Substitutions in an antibody Fv designed against Campylobacter jejuni RuvA

The target is RuvA, a subunit of the Holliday junction branch migration complex, from Campylobacter jejuni subsp. jejuni serotype O:23/36.

Target sequence: MVVGIEGIITKKEPTFIIVKCASGLSYGIFISLFCSAKIQTQEKHEFFITQIIKEDSNKFYGFLDKDEQKMFEMLLKVNGVGANTAMAVCSSLDVNSFYKALSLGDESVLKKVPGIGPKSAKRIIVELSDTKTKLENVSDDKSEALAALLTLGFKQEKIISVLASAQATGTSELIKEALKKLG

Starting Fv: VH: QVQLVQSGAEVKKPGSSVKVSCKASGGTLSNLAFSWVRQAPGQGLEYLGWIILEFGDEKYNEKFKGRVTITADKSTSTAYMELSSLRSEDTAVYYCARTDDEDIALVYLLEYWGQGTMVTVSS VL: DVVMTQSPLSLPVTLGQPASISCRSSQSLLDFGGDTKLYWFQQRPGQSPRRLIYKASNRDSGVPDRFSGSGSGTDFTLKISRVEAEDVGVYYCMQGLEDPATFGQGTKLEIK

Modelled complex:
């Protein structure tokens, strides 16, 4: 399975690129509109790859940001959400806006995504609002803060809830912010 | 294979309403969408709307604004299309069609079609 | 609404000869997942429509290999390599990218 591709962008369309690697191989990669806005032809980039193989297709989805890749893969786990819908969400919401919508239960933001109706938006929010799932797809700083707060004796569900909405950056500052809310 | 069986032909007066049923059998996917398409005599195909059985999401062609209602009964795997305030130009064969896919954005695959239901609107 | 334009609207063909039907969309039919949302249907006289081709080029199960779909972006073609008597009917292209789905006008294929 392919997990990463590095090379020079030789062709670019709004949501599709061709990357020529040092090996001489060229790969077609589907990308979000946010990713597309950050790259140009003739540039060298490294992409995280999610490969999806079906009986009638073999497609690469590429991301510059590991957090965007995690968002895409998290969306794919929702019943009724395939690659088209997941990439539509990734092209409509950045990572921070997506996780904010999940933490606030704000289905109105997802309803604006092409192909997502009101009941599907609500279902996506409900299925992805599992606090454990949110933290599996966030930074190492939040993982370290979780471990530290567990050592201090706080309950896991409370810690995850507080950290999912935390604004601070860095492990130390996340712990300080969380202690104020847990206390 | 998925089979779609529609209710029988109907003759209606202008101003009344009609409700056509479409029962699915076979198939095992949870994300079943029912689409409704009509064809006036000697004319092409015209899309009416859809419903996703599992989730209840629905969408209508704005041309039929306020006149079409699409519903579904998950327990019987049956979709319904109701058209109100009937006019003579609503005389058509009404088809249900369905897809067997896991993505909510793929409701338009129209892989399986019902036999059609003739609705005649005459005074 | 996305406008789908077919040509020709009437297609008389000699039995055993090739046939080609063109379909043009008013916008690209490529979705975010990399699928082209273009579909071809056949409606034989007195029958319900039957899907022949999905996602521009994929032949449905049970469809003879003399049928093929091609094209990308906005320009699409359905080809029949050798027309048989059973191919008589009306052929429709459809876009499934934007709500509502829209059909081409239809192409009536007849044997000369």
């Amino acid at each position: 399975m392919v997990v990463g591709i590095e090379g020079i962008i030789t062709k670019k369309e709004p949501t599709f690129i061709i990357v020529k690697c040092a090996s001489g191989l060229s790969y077609g990669i589907f990308i979000s509109l946010f990713c597309s806005a950050k790259i140009q032809t003739q540039e060298k980039h490294e992409f995280f790859i999610t490969q999806i193989i079906k009986e009638d297709s073999n497609k690469f989805y590429g991301f510059l940001d590991k957090d965007e890749q995690k968002m895409f893969e998290m969306l794919l786990k929702v019943n009724g959400v395939g690659a088209n819908t997941a990439m539509a969400v990734c092209s409509s919401l950045d990572v921070n806006s997506f996780y904010k919508a999940l933490s606030l239960g704000d289905e109105s933001v997802l309803k604006k995504v092409p192909g997502i109706g009101p009941k599907s938006a609500k279902r996506i929010i409900v299925e992805l609002s599992d606090t454990k799932t949110k933290l599996e797809n966030v930074s190492d700083d939040k993982s370290e803060a979780l471990a530290a707060l567990l050592t201090l004796g706080f309950k896991q569900e409370k810690i995850i809830s507080v950290l999912a909405s935390a604004q601070a950056t860095g492990t130390s500052e996340l712990i300080k912010e969380a202690l104020k809310k847990l206390g | 294979q998925v089979q779609l069986v529609q209710s029988g032909a109907e003759v209606k007066k202008p101003g009344s309403s009609v409700k056509v049923s479409c029962k699915a059998s076979g198939g095992t996917l949870s994300n079943l969408a029912f689409s409704w398409v009509r064809q006036a005599p000697g004319q092409g195909l015209e899309y009416l709307g859809w419903i996703i059985l599992e989730f209840g999401d629905e969408k209508y062609n704005e041309k039929f604004k306020g006149r079409v209602t699409i519903t579904a009964d998950k327990s019987t795997s049956t979709a319904y299309m109701e058209l109100s305030s009937l006019r003579s130009e609503d005389t058509a064969v009404y088809y249900c069609a369905r897809t067997d896919d896991e993505d909510i954005a793929l409701v338009y695959l129209l892989e399986y079609w019902g036999q059609g239901t003739m609705v005649t609107v005459s005074s | 609404d996305v406008v789908m334009t077919q040509s020709p609207l009437s297609l008389p063909v000699t039995l055993g000869q090739p046939a080609s039907i063109s379909c043009r969309s008013s916008q690209s039919l490529l979705d975010f997942g990399g699928d082209t949302k273009l579909y071809w249907f056949q409606q034989r006289p007195g029958q319900s429509p039957r899907r022949l081709i999905y996602k521009a080029s994929n032949r449905d199960s049970g469809v003879p290999d003399r049928f093929s779909g091609s094209g990308s972006g906005t320009d699409f073609t359905l080809k029949i390599s050798r027309v048989e008597a059973e191919d008589v009917g009306v052929y429709y292209c459809m876009q499934g990218l934007e709500d509502p789905a829209t059909f081409g006008q239809g192409t009536k294929l007849e044997i000369k």

The site includes a loop and helix spanning Asn79 to Ser91, a similar stretch from Pro114 to Arg123, and nearby residues such as Thr15, Leu33, Lys59 and Tyr61. Target residues carry no prefix, whereas H: and L: mark the binder's heavy and light chains, each numbered sequentially. All structures are modeled, and every binding effect is a prediction rather than a measurement. Each mutant is built from and compared with the reference, the best design so far.

1. In the H:I104Q/H:A105N mutant, predicted recognition of RuvA is far poorer than in the starting design. In CDR-H3, H:Ile104 originally rests against Gly80 and shares a backbone hydrogen bond with it, while H:Ala105 grazes Asn84 and Thr85. The mutant cannot be placed reliably. Polar amides may suit this close approach poorly, although the two effects are not separated.

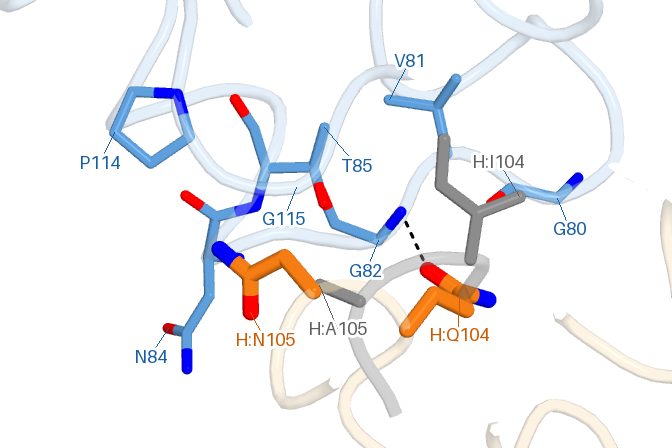
H:I104Q and H:A105N near Gly80, Asn84 and Thr85, with old side chains gray, new ones orange and target residues blue. These views use one predicted model apiece and draw its polar contacts as dashes; some don't hold up in repeat predictions, and the text doesn't count them.

2. According to the structural model, H:L29S/H:D101S/H:V107K increases binding. None of the original residues contacts RuvA steadily, and of the new ones only H:Lys107 brushes Gly115. Elsewhere, H:Ala105 engages Asn84 and Thr85 and L:Asp35 bonds to Asn84, while other hydrogen bonds to Asn79, Gly82 and Asn84 lapse. The benefit may be indirect and cannot be assigned to one substitution. All three are carried forward.

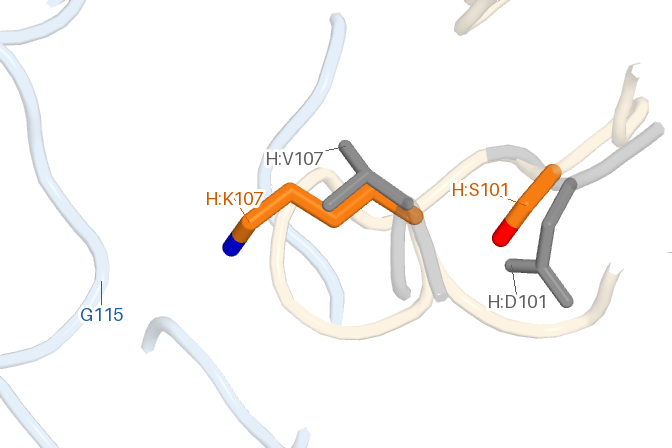
H:V107K and H:D101S, shown with Gly115.

3. Once H:E102A, H:D103S and L:G33D are made, the predicted interaction is severely undermined. In the reference, H:Glu102 forms a salt bridge with Lys54, H:Asp103 hydrogen-bonds to Asn84 and Thr85, and the L:Gly33 backbone bonds to Tyr61 and Asn84. No dependable pose emerges for the mutant. Losing either carboxylate or the flexible glycine could be responsible.

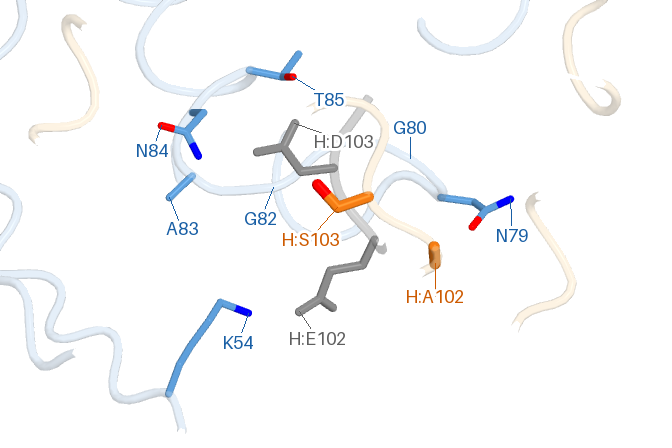
H:D103S and H:E102A superposed on the reference pose, near Lys54, Gly82, Asn84 and Thr85.

4. As a variant of the reference, H:G56L/L:D31E is predicted to be a much weaker binder. H:Leu56 gains a backbone hydrogen bond to Lys119, which the glycine only skims. However, L:Glu31 merely brushes Thr15 and Asn84, whereas the shorter aspartate sits against Asn84, and CDR-L1 loses backbone bonds to Asn84 and Lys59. Either larger side chain may distort its loop.

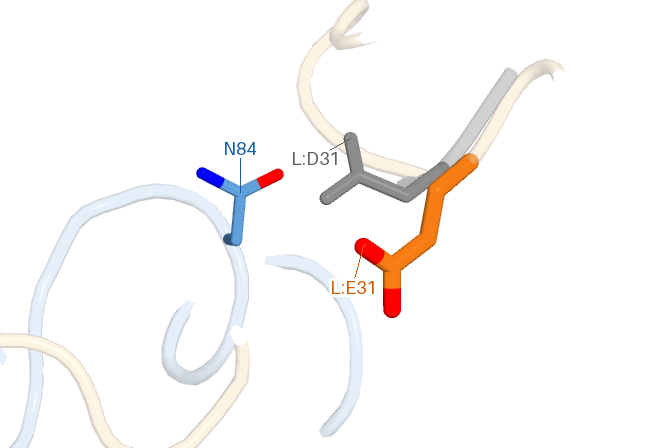
L:D31E beside Asn84.

5. Introducing H:D103H gives far looser binding in the model. H:Asp103 lies against Gly82 and hydrogen-bonds to the Thr85 side chain and the backbone of Asn84 and Thr85; histidine yields no credible pose. A small carboxylate suits the exposed backbone NH groups at the start of a helix, and a bulkier, largely neutral ring probably cannot replace it.

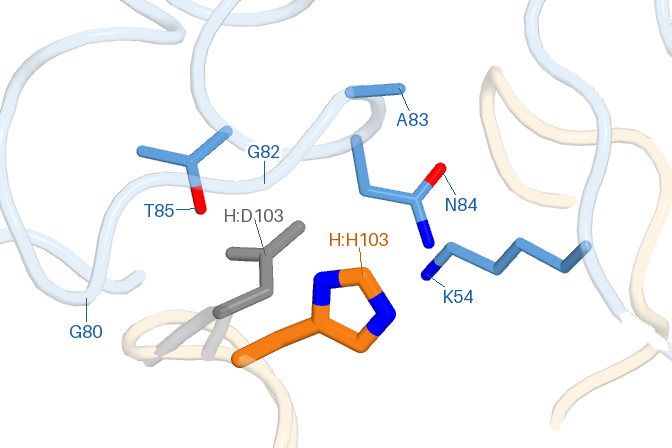
H:D103H near Gly82, Ala83, Asn84 and Thr85.

6. For binding to RuvA, H:G56D is predicted to be very harmful. Light contact with Lys119 becomes a backbone hydrogen bond, but neighboring H:Asp57 loses its own bond to the Lys119 backbone. Since mutants carrying leucine or aspartate here both fare badly, CDR-H2 may need the conformational freedom of glycine.

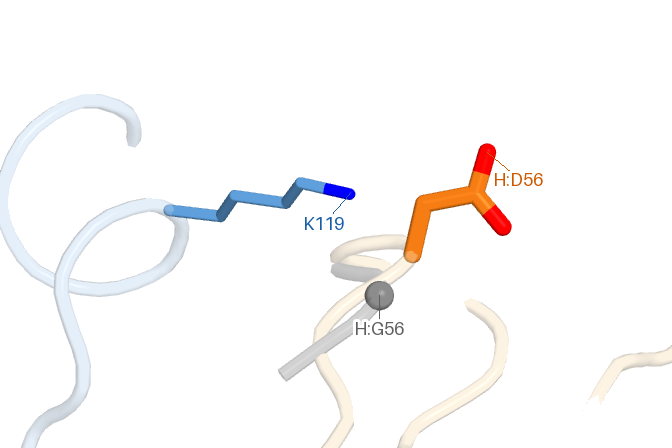
H:G56D beside Lys119.

7. In the L:D31T mutant, modeled recognition is poorer than in the reference. Threonine hydrogen-bonds to Asn84 where aspartate packs against it, and the L:Gly33 backbone loses its bond to the same residue. The new bond apparently fails to compensate for the disturbed arrangement around Asn84.

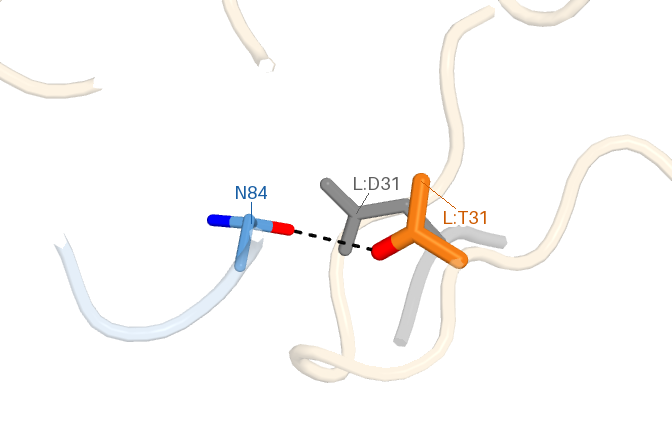
L:D31T beside Asn84.

8. According to the model, L:F32L decreases binding. The phenylalanine ring covers a largely nonpolar patch formed by Thr15, Leu33, Met87, Ala88, Ser91 and Pro114. Leucine packs only against Leu33 and Ala88, and its neighbors lose contacts with Asn84. Hydrophobicity alone seems insufficient without the breadth of the ring.

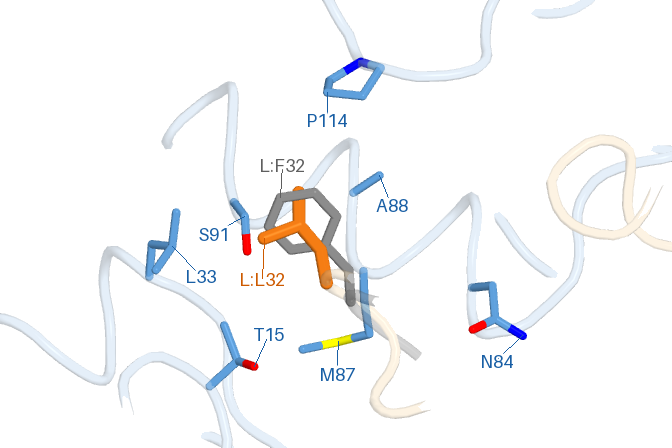
L:F32L among Thr15, Leu33, Met87, Ala88, Ser91 and Pro114.

9. Once H:K107L is made, the computed interaction is greatly weakened. The faint contact with Gly115 disappears, and CDR-L1 loses contacts with Thr15 and Asn84, although the heavy chain gains others with Asn79 and Thr85. Lysine may help position the loops through its charge or length, since its direct contact hardly explains so large an effect.

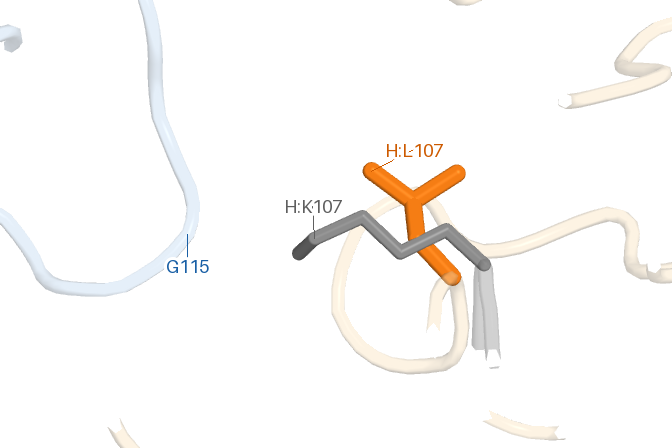
H:K107L near Gly115.

10. As a variant of the reference, H:L106S is a stronger predicted binder. Leucine only grazes Asn84, and serine makes no steady contact. The L:Phe32 backbone regains its bond to Asn84, while H:Ala105, L:Gly33 and L:Gly34 each lose a backbone bond. These exchanges do not clearly account for the improvement. The substitution is carried forward.

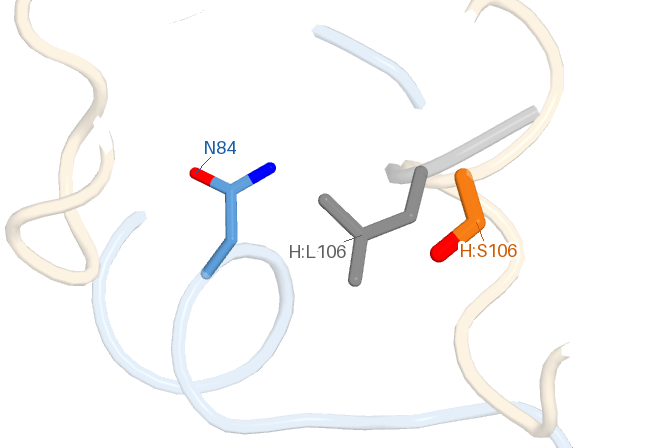
H:L106S near Asn84.

11. Introducing H:D103L, L:D31H and L:Y54N is expected to loosen binding greatly. The reference has hydrogen bonds from H:Asp103 to Thr85 and from framework L:Tyr54 to target Asp56, with L:Asp31 against Asn84. The mutant has no trustworthy pose. Losing H:Asp103 could suffice, judging from mutant 5, but the other substitutions may contribute.

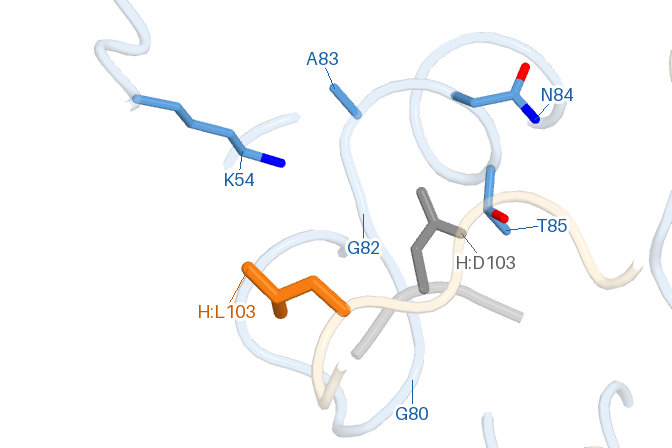
H:D103L superposed on the reference pose, near Gly82, Ala83, Asn84 and Thr85.

12. For predicted binding, H:Y108H/L:D60A is essentially inconsequential. Neither position contacts RuvA steadily before or after substitution, which plausibly explains the tolerance. L:Gly33 recovers a backbone bond to Asn84 without evident benefit, and the reference is retained.

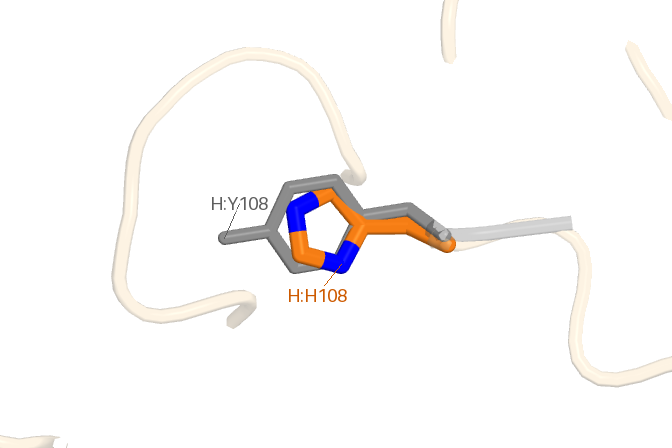
H:Y108H, with no target residue close enough to be drawn.

13. In the H:E102D mutant, predicted recognition is far poorer. In the current reference, glutamate only skims Gly80, Val81 and Gly82; aspartate does likewise and also brushes Lys54. The L:Phe32 backbone bond to Asn84 is lost. With charge conserved, side-chain length appears to matter, although the contacts leave the size of the loss unexplained.

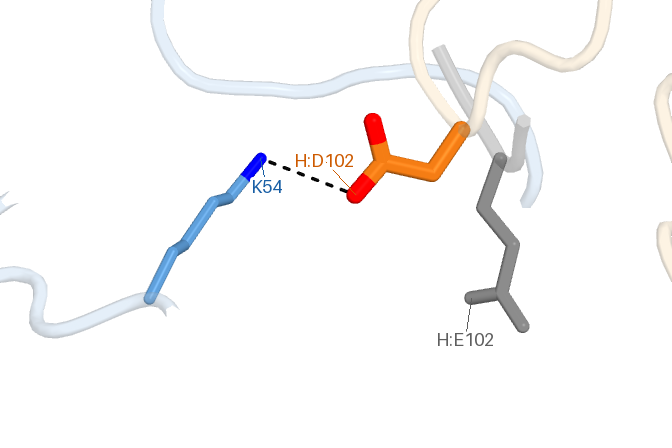
H:E102D near Lys54.

14. According to the model, H:S30R/H:E102R/L:F32M sharply decreases binding. It replaces a serine bonded to Asn79, reverses a charge near Lys54 and removes the ring from the nonpolar patch. The mutant cannot be positioned with confidence. Charge repulsion and reduced packing are both plausible causes, but neither is isolated.

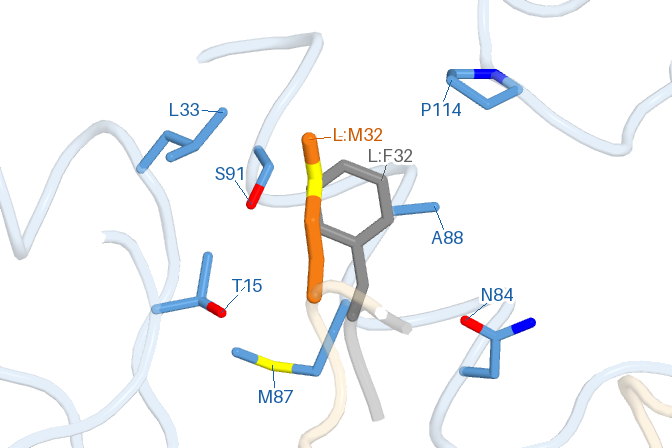
L:F32M superposed on the reference pose, among Thr15, Leu33, Met87, Ala88, Ser91 and Pro114.

15. Once H:S30K and L:K37Q are made, the modeled interaction is strengthened. The H:Ser30 bond to Asn79 and the slight L:Lys37 contact with Asn84 both vanish, and neither new residue engages RuvA steadily. However, H:Asp103 now packs against Asn84, and H:Ala105 gains packing and a backbone bond with Thr85. Closer seating of CDR-H3 may explain the gain. Both substitutions are carried forward.

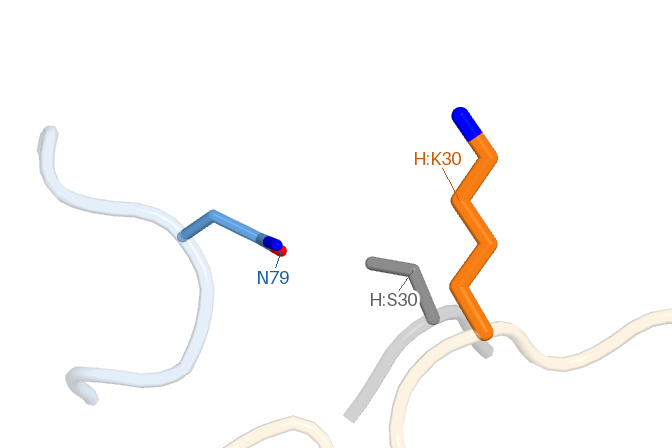
H:S30K near Asn79.

16. As a variant of the reference, H:D103L/L:G33R/L:G34V is a far weaker predicted binder. Beforehand, H:Asp103 bonds to the backbone from Gly82 through Thr85, L:Gly33 bonds to Tyr61 and Asn84, and L:Gly34 lightly touches Phe30 and Lys59. Afterward, no reliable pose is found. Leucine cannot reproduce the carboxylate's bonds, and replacing the glycines may also crowd CDR-L1.

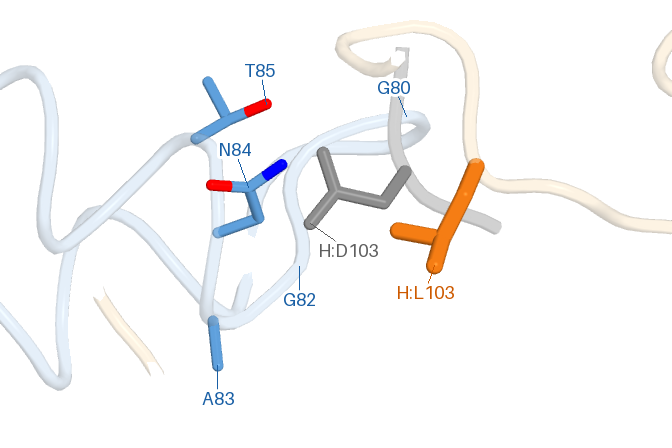
H:D103L superposed on the reference pose, near Gly80, Gly82, Ala83, Asn84 and Thr85.

17. Introducing H:D57H and H:I104V gives much looser computed binding. Histidine stays against Gly117 but loses the aspartate's hydrogen bonds to Lys119 and Ser120. Valine keeps the Gly80 contacts but lacks the isoleucine's packing against Thr85 and Ile116. Other contacts with Ser120 and Asn84 also lapse. Either substitution could drive the loss.

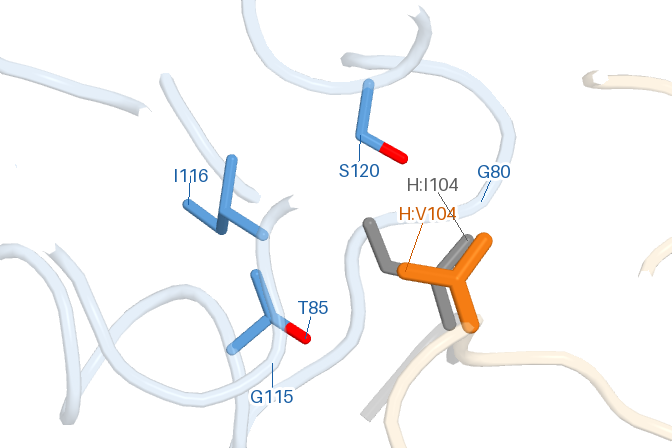
H:I104V near Gly80, Thr85 and Ile116.

The best design overall is mutant 15, which carries H:L29S, H:S30K, H:D101S, H:L106S, H:V107K and L:K37Q. It is predicted to bind far better than the starting Fv, with a confidently modeled interface.

Final Fv: VH: QVQLVQSGAEVKKPGSSVKVSCKASGGTSKNLAFSWVRQAPGQGLEYLGWIILEFGDEKYNEKFKGRVTITADKSTSTAYMELSSLRSEDTAVYYCARTDSEDIASKYLLEYWGQGTMVTVSS VL: DVVMTQSPLSLPVTLGQPASISCRSSQSLLDFGGDTQLYWFQQRPGQSPRRLIYKASNRDSGVPDRFSGSGSGTDFTLKISRVEAEDVGVYYCMQGLEDPATFGQGTKLEIK

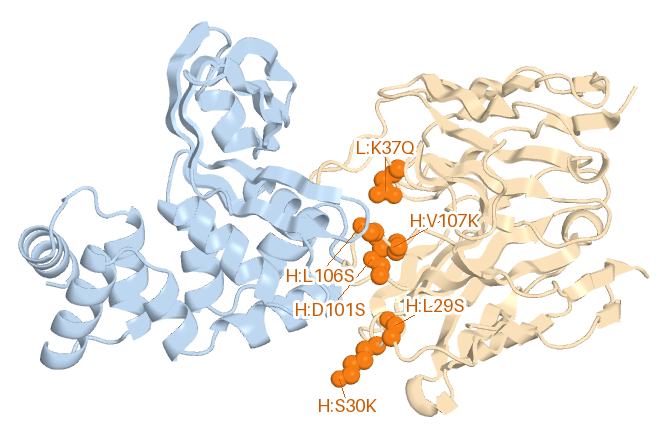
The final complex, with RuvA pale blue, the Fv pale orange and side chains that differ from the start as orange spheres.

The predictions favor a small carboxylate at the start of each of two target helices: H:Asp103 at Gly82 to Thr85 and, on less direct evidence, H:Asp57 at Lys119 and Ser120. They also favor a broad aromatic ring, L:Phe32, on the patch around Leu33 and Ala88. Nonpolar H:Ile104 and small H:Ala105 fit against Gly80, Asn84 and Thr85, while L:Asp31 and the L:Gly33 backbone hold Asn84. H:Phe55 packs against Gly80, Ser120 and Arg123, salt bridges join H:Glu54 to Arg123 and L:Asp35 to Lys59, and L:Tyr54 bonds to target Asp56.

The models disfavor replacing H:Asp103, shrinking L:Phe32 or adding side chains to the interface glycines, most clearly H:Gly56. H:Glu102 and H:Lys107 are also worth preserving despite their sparse contacts. The predicted gains come from polar or positively charged side chains at peripheral positions, with the central contact residues left intact.